Researcher: The target is a GNAT family acetyltransferase from Polaribacter: MKIRLSKIEDIPEIMIIINDAKTYLASLKIDQWQNGYPNAEQVENDINNGESYVVVNDENQIMATSMFTLRKEPTYKEVIDGNWVISEDDIYGVIHRMAIKKEHRKLGLATLLFDEFHQQLKKKTYKV

The starting binder is a nanobody, numbered sequentially along its chain: EVQLVESGGGLVQAGGSLRLSCVASGINADLENVAWYRQPPGNERDWVATIYEGYKYYADSVKGRFTVSRDNAKNTLYLQMNSLEPEDTATYYCWDVRRNIWGQGTLVTVSS

In silico complex, binder last:
């Protein structure tokens, strides 16, 4: 399994995962993501900004997706909004719209994504 | 049980046009999440175009020349290819994203 930047061609696979997650949350009576968001336009924007990521297997099939972005200023509001915020020195990473394919939810893919994004944050912090 | 069959390939001169079809058949067949790919001779498959929930996406190499459309009454996805170039020569496939099912392909040859 590996993590890579999403491509425009990934949008249908990504949206299948997101829409399946919406259905799962609805079956649990959880109101998150029940208003049409995230949609394909949001995912396309994340891709065009270089902030969308996927976890793929050896056959390049998408197993999970997430958005990751760096912030130039600290913000404590992102935690309140249900996003994940990680930090190194004065640089912050924000994780949005994480969704894991139903049959892969027990494989620790969320941890894999968090670890990768933390490493990317460290690399950006220490570059000259 | 879902099958995809491409058709409409052939030999065409550069600057010409072709329209490819992808017909879906079988129980619960639909074209909600289907993409066009192509495999140039001796190369890997490349993404060409996708239709998803009314959104249309194109590879940079085909933007402005190719158009994807869908006819749900006929369970058919179309790829209109205009201003064809020799580099467009490939076997063209449709792919059902959710089911991971490929068609057999249709060959397009663009001569200079």
């Amino acid at each position: 399994m590996k993590i890579r930047l999403s491509k425009i061609e990934d949008i249908p696979e990504i949206m299948i995962i997101i829409n399946d997650a919406k259905t799962y949350l609805a079956s649990l009576k959880i109101d998150q993501w029940q208003n049409g968001y995230p949609n394909a336009e949001q995912v396309e924007n994340d891709i065009n900004n270089g902030e969308s990521y996927v976890v793929v297997n050896d056959e390049n099939q998408i197993m999970a997706t997430s958005m990751f972005t760096l912030r130039k200023e600290p913000t404590y509001k992102e935690v309140i909004d249900g996003n994940w915020v990680i930090s190194e020195d004065d640089i912050y990473g924000v994780i949005h719209r994480m969704a894991i394919k139903k049959e892969h939810r027990k494989l620790g893919l969320a941890t894999l994504l968090f670890d990768e994004f933390h490493q990317q944050l460290k690399k950006k912090t220490y570059k000259v | 049980e879902v099958q995809l069959v491409e058709s409409g390939g052939g030999l065409v001169q550069a600057g010409g046009s072709l329209r490819l079809s992808c017909v879906a058949s079988g129980i619960n067949a639909d074209l909600e999440n289907v993409a066009w790919y192509r495999q140039p001779p001796g190369n890997e498959r490349d993404w060409v175009a996708t239709i998803y929930e009314g959104y249309k996406y194109y590879a940079d190499s085909v933007k402005g020349r190719f158009t994807v459309s869908r006819d749900n009454a006929k369970n058919t996805l179309y790829l209109q290819m205009n201003s064809l170039e020799p580099e467009d020569t490939a076997t063209y496939y449709c792919w059902d994203v959710r089911r991971n099912i490929w068609g057999q392909g249709t060959l397009v040859t663009v001569s200079s």

How does it sit?

Modeller: Mainly against the target helix running from Ile8 to Asp20. The binder's framework Trp47 meets target Ile8 and Glu9, and CDR1 Asn33 meets Ile16. In CDR2, Thr50 rests on Pro12, while Tyr52, Tyr55 and Tyr57 span this helix and another bearing Ala40 and Glu44. CDR3 contributes Trp95, Val97 and Arg98, around target Glu13, Ile16 and Asp20. All structures and binding outcomes here are computed predictions, not measurements.

Researcher: Is Asp30Asn/Arg98Tyr predicted to bind more strongly or more weakly?

Modeller: More weakly, with no reliable placement on the target. Binder Asp30 has no steady contact to lose, but Arg98 packs against target Ile16 and forms a salt bridge with Asp20. Tyrosine cannot supply that charge, a possible cause. The starting design remains the parent.

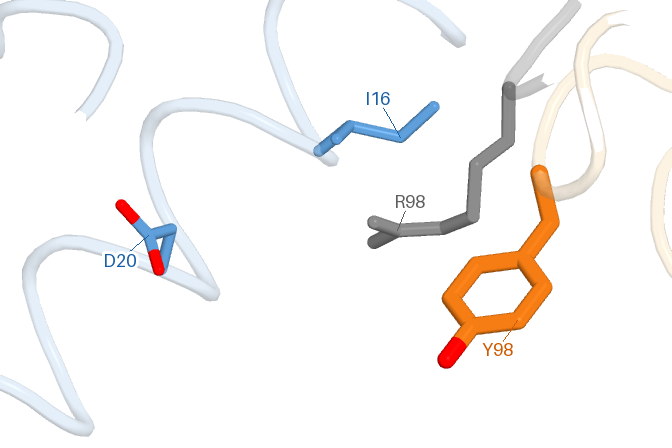
Arg98Tyr near target Ile16 and Asp20, with the old side chain gray, the new one orange and target residues blue. The close-ups each come from a single predicted structure, whose polar contacts are dashed; the text goes by what most predictions agree on, which may be fewer bonds.

Researcher: Would Asn33Ala/Val97Ala make the binder better?

Modeller: Probably, by a large predicted margin. Ala33 only grazes target Pro12 and Ile16, and Ala97 keeps Pro12 while giving up valine's contacts with Glu13 and Ile16. Smaller side chains may let the helix settle closer, though neither replacement can be credited alone. This becomes the parent.

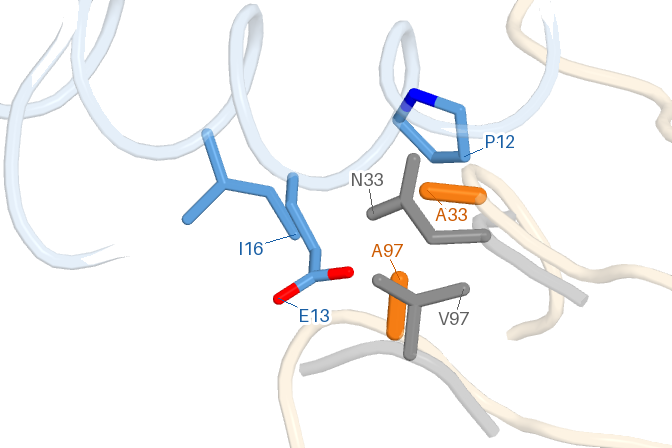
Asn33Ala/Val97Ala near target Pro12, Glu13 and Ile16.

Researcher: Rate Tyr52Trp/Trp95Tyr for affinity: positive, negative or null?

Modeller: Strongly negative, in the prediction. Trp52 adds packing on target Pro12 but loses tyrosine's hydrogen bond to Asn19, and Tyr95 barely reaches Glu13, where tryptophan packs. Extra bulk at 52 or reduced coverage at 95 could be responsible.

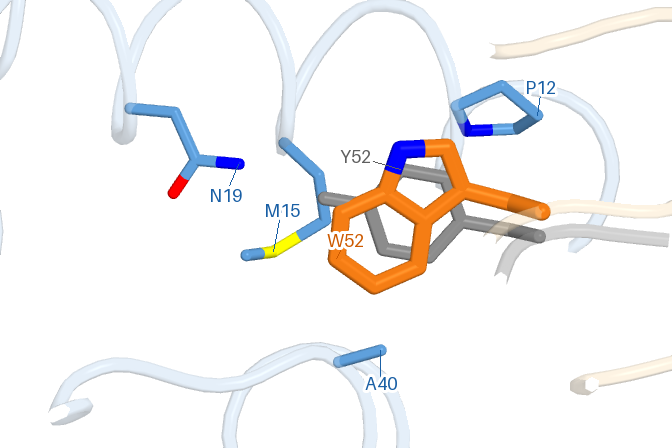
Tyr52Trp near target Pro12, Met15, Asn19 and Ala40.

Researcher: With Glu53Thr/Ala97Phe, how would the binder fare against the parent?

Modeller: It is predicted to fare far worse, and finds no convincing pose. Binder Glu53 in CDR2 has no steady contact, whereas Ala97 sits directly against target Pro12. I suspect a phenyl ring cannot fit there.

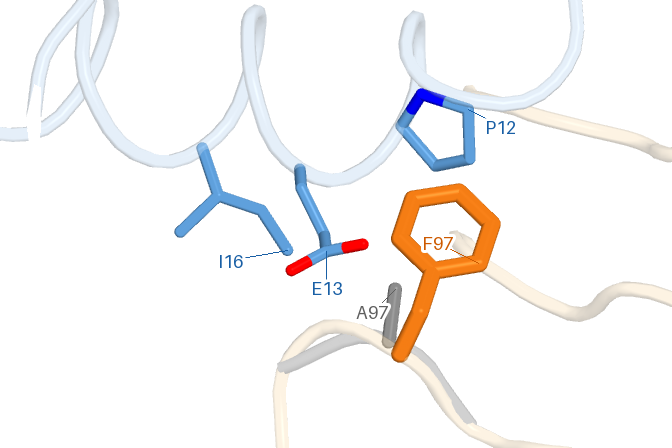
Ala97Phe laid onto the parent's pose, near target Pro12, Glu13 and Ile16.

Researcher: What does Tyr52Ser/Tyr55Leu do to predicted binding?

Modeller: Negative. Leu55 preserves the packing on target Ala40 and Glu41, but Ser52 only brushes Met15 and Ala40, which the ring covers. Binder Glu53 picks up hydrogen bonds to Asn19 and the Ala40 backbone, apparently too little compensation.

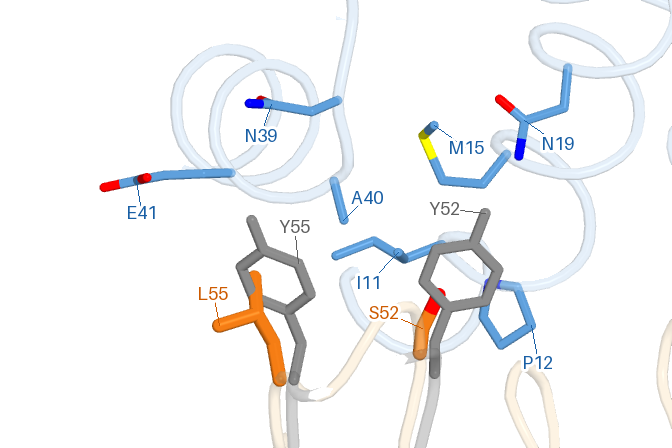
Tyr52Ser/Tyr55Leu near target Met15, Asn19, Ala40 and Glu41.

Researcher: Stronger or weaker for Arg98Tyr/Asn100Lys?

Modeller: Predicted weaker. Tyr98 keeps target Ile16 but loses the Asp20 salt bridge. In CDR3, Asn100 only skims target Gln61; lysine there pairs with Glu13 but also approaches the target's positive Lys101, which may offset the gain.

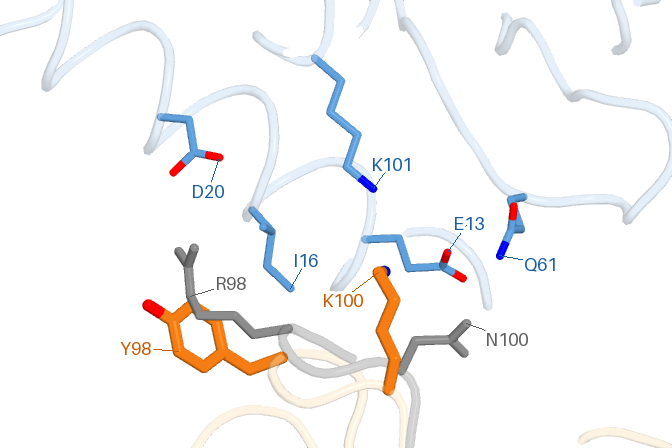
Arg98Tyr/Asn100Lys near target Glu13, Ile16, Asp20, Gln61 and Lys101.

Researcher: Would Tyr55His/Arg98Met improve things?

Modeller: Probably not; predicted binding is worse. His55 hardly touches target Ala40 and lets go of Glu41. Met98 covers Ile16 but has no charge for Asp20. Either loss could matter.

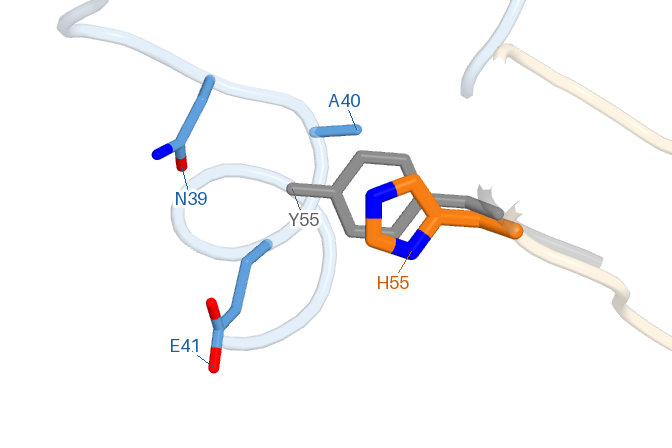
Tyr55His near target Asn39, Ala40 and Glu41.

Researcher: How do you rate Tyr55Phe/Arg98Tyr?

Modeller: Strongly negative for predicted affinity, with no dependable pose to inspect. Position 55 sheds only a hydroxyl, while 98 again loses its charge, so I suspect the latter. That doesn't explain the size of the drop.

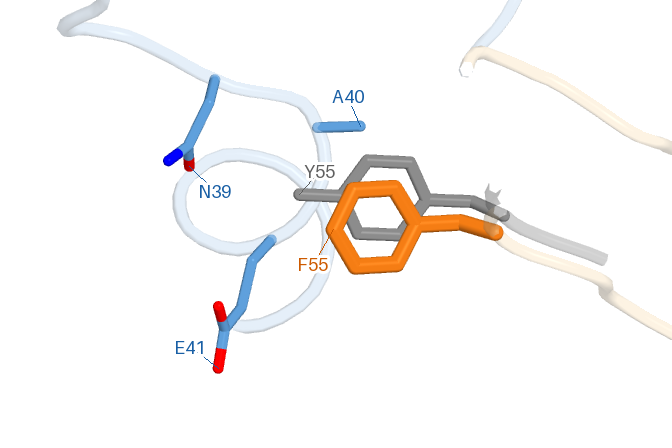
Tyr55Phe near target Asn39, Ala40 and Glu41.

Researcher: Were the binder to carry Tyr57Trp/Asn100Tyr, how would it compare?

Modeller: Likely better, according to the prediction. Trp57 retains target Ile8, Ile11 and Glu44, adds Ala40, and hydrogen-bonds to Glu44. Tyr100 packs on target Glu13 and Gln61 and hydrogen-bonds to Glu13 and Lys101. Both rings offer broad surfaces with a polar group, which plausibly suits these partly charged patches. Binder Glu32 and Ala33 also settle onto Ile16. This is the new parent.

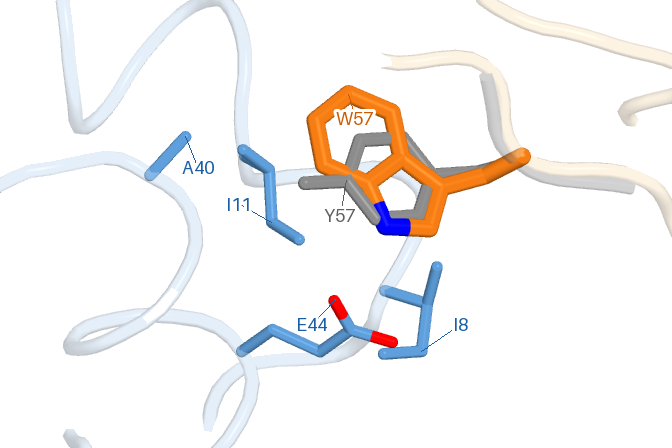
Tyr57Trp near target Ile8, Ile11, Ala40 and Glu44.

Researcher: What is the effect of Lys56Leu/Trp57Tyr?

Modeller: Neutral, as modelled. Binder position 56 makes no steady contact either way. Tyr57 gives up target Ala40 and the Glu44 hydrogen bond, while binder Tyr52 gains Pro12 and Ala40, perhaps compensating. The parent stays.

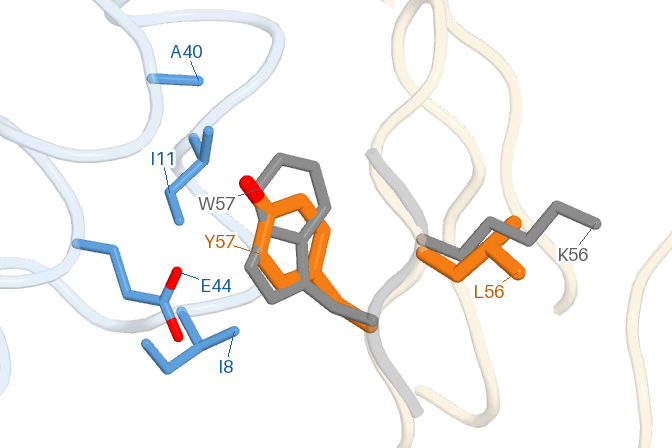
Lys56Leu/Trp57Tyr with target Ile8, Ile11, Ala40 and Glu44.

Researcher: Does Tyr52Phe/Ala97Leu come out stronger or weaker?

Modeller: Weaker, in the model. Phe52 loses the hydrogen bond to target Asn19, and Leu97 extends to Glu13. Binder Glu32 and Ala33 lose their contacts with the helix, suggesting that bulk at 97 holds it away.

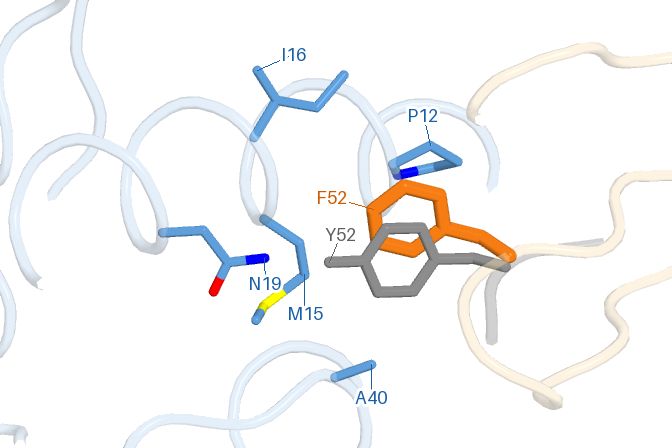
Tyr52Phe near target Pro12, Met15, Ile16, Asn19 and Ala40.

Researcher: Would Tyr52Phe/Tyr100Leu help?

Modeller: Probably not; predicted binding looks unchanged. Phe52 still packs on target Met15, and Leu100 on Glu13 and Gln61. Both tyrosines' hydrogen bonds therefore seem dispensable, which points to Leu97 as the previous variant's problem.

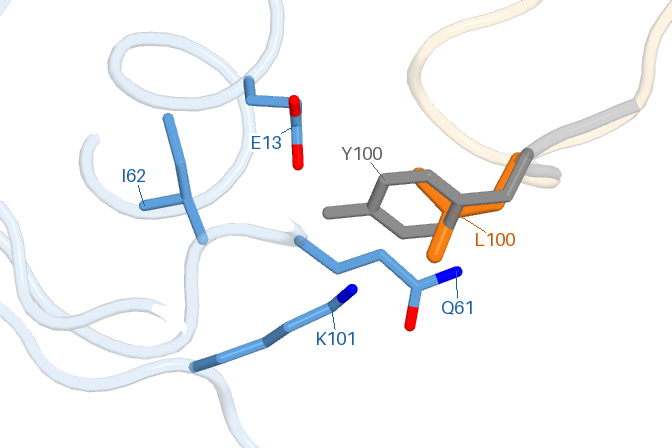
Tyr100Leu near target Glu13, Gln61, Ile62 and Lys101.

Researcher: Positive, negative or null for Tyr52Leu/Tyr100Val?

Modeller: Most likely null for predicted affinity. Leu52 maintains the contact with target Met15, so a moderate hydrophobic side chain seems sufficient. Val100 loses Glu13 and Lys101 and scarcely reaches Gln61; the contacts don't explain why that is tolerated.

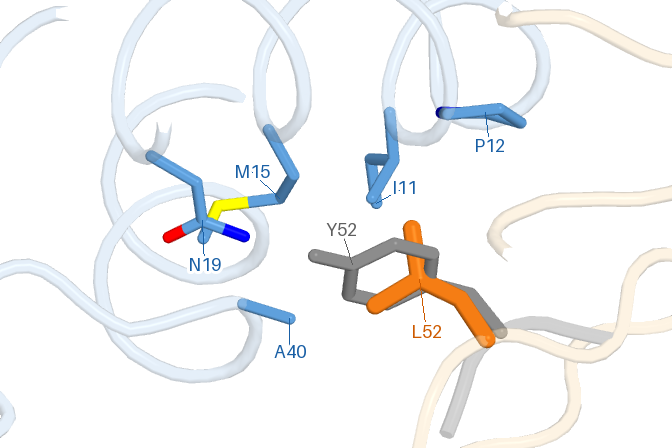
Tyr52Leu near target Pro12, Met15 and Asn19.

Researcher: How would Trp57Tyr/Ala97Val fare?

Modeller: Worse than the parent, by prediction. Tyr57 holds only target Ile8 and Ile11. Val97 reaches Glu13, but binder Trp95 loses that contact and Ala33 leaves the helix. Since Tyr57 is tolerated alongside Leu56, crowding at 97 is the likelier cause.

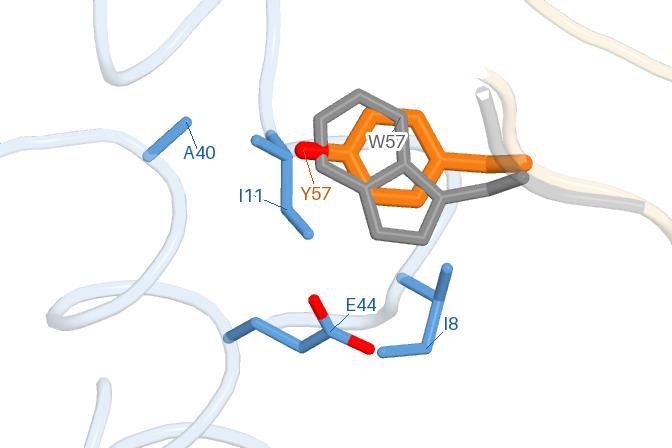
Trp57Tyr near target Ile8, Ile11, Ala40 and Glu44.

Researcher: And the effect of Trp57Tyr/Trp95Asn?

Modeller: Negative for modelled binding. Tyr57 again lacks target Ala40 and the Glu44 hydrogen bond, and Asn95 makes no steady contact. Removing the large ring against Glu13 probably accounts for more of the loss.

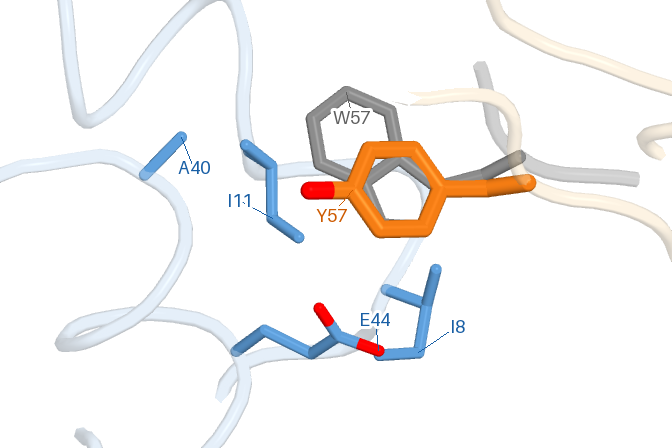
Trp57Tyr beside target Ile8, Ile11, Ala40 and Glu44.

Researcher: Is Tyr55Phe/Arg98Lys stronger or weaker?

Modeller: Neither; the prediction is about equal. Phe55 packs on target Ala40 and Glu41, so the hydroxyl looks unnecessary. Lys98 keeps Ile16 without the Asp20 salt bridge. A positive charge nearby may be enough, though the uncharged replacements at 98 all belong to earlier parents.

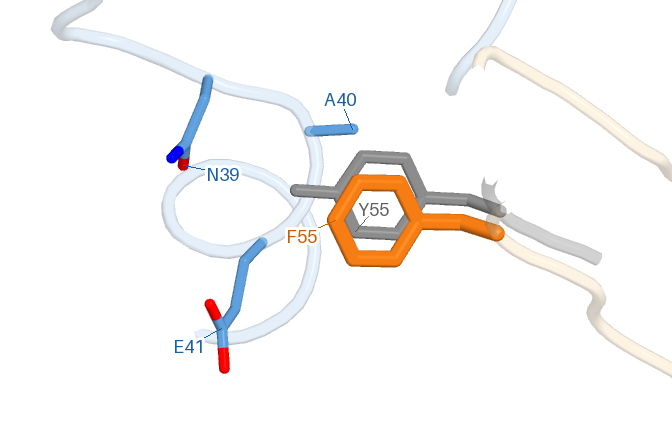
Tyr55Phe beside target Asn39, Ala40 and Glu41.

Researcher: Would Tyr55Lys/Tyr100Trp be an improvement?

Modeller: Probably not; it is predicted to be level. Lys55 trades packing on target Ala40 for a salt bridge with Glu44. Trp100 keeps the packing on Glu13 and Gln61 without tyrosine's hydrogen bonds. Both positions seem accommodating.

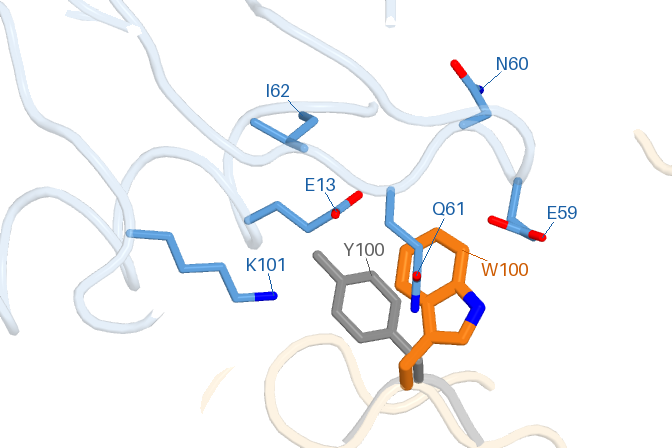
Tyr100Trp near target Glu13, Gln61 and Lys101.

Researcher: How do you rate Thr50Ser/Tyr100Ile?

Modeller: Null, most likely, for predicted affinity. Ser50 still rests on target Pro12, so threonine's methyl seems expendable. Ile100 packs on Glu13 and Gln61, again without hydrogen bonds.

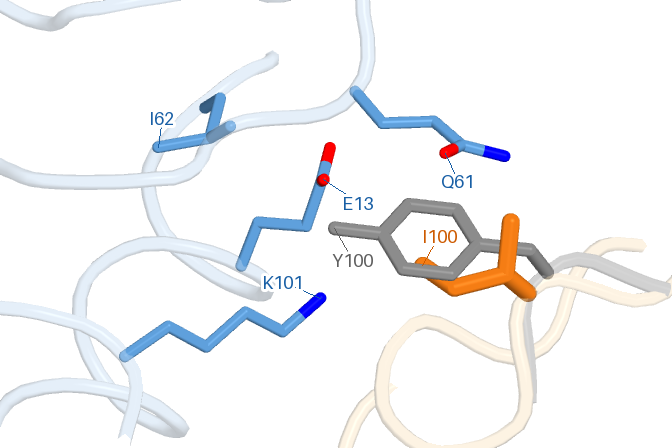
Tyr100Ile near target Glu13, Gln61, Ile62 and Lys101.

Researcher: Which design is best overall?

Modeller: The one carrying Asn33Ala/Tyr57Trp/Val97Ala/Asn100Tyr: EVQLVESGGGLVQAGGSLRLSCVASGINADLEAVAWYRQPPGNERDWVATIYEGYKWYADSVKGRFTVSRDNAKNTLYLQMNSLEPEDTATYYCWDARRYIWGQGTLVTVSS

It is predicted to bind far better than the start, with moderate confidence in the interface.

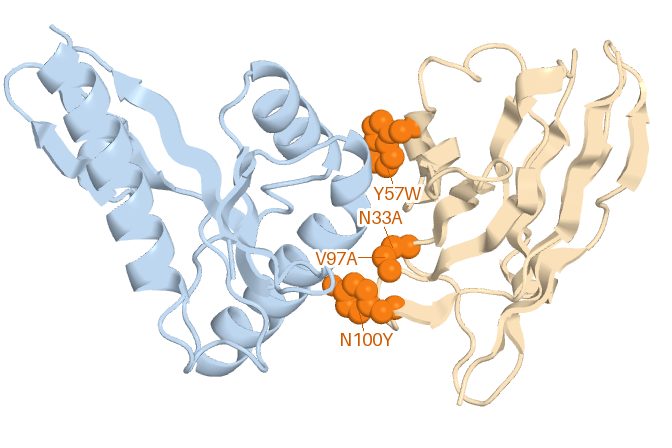
The final complex, target pale blue and binder pale orange, with side chains that differ from the start as orange spheres.

Researcher: What does this target want from a binder?

Modeller: The predictions favor a close fit around target Pro12 and Ile16, with alanines at binder positions 33 and 97 and threonine or serine at 50. Larger residues flank that center: Trp47 and an aromatic at 57 against Ile8, Trp95 against Glu13, and tyrosine, phenylalanine or leucine at 52 against Met15. They also favor a long, positive side chain at 98, over Ile16 and near Asp20.

Positions 55 and 100 are more forgiving, with 100 accepting various aromatic and aliphatic residues, and several hydrogen bonds appear optional. The predictions argue against enlarging 97, shrinking 95 or removing the charge at 98, and less clearly against serine or tryptophan at 52 and lysine at 100. Because the replacements come in pairs, each of these preferences is an inference.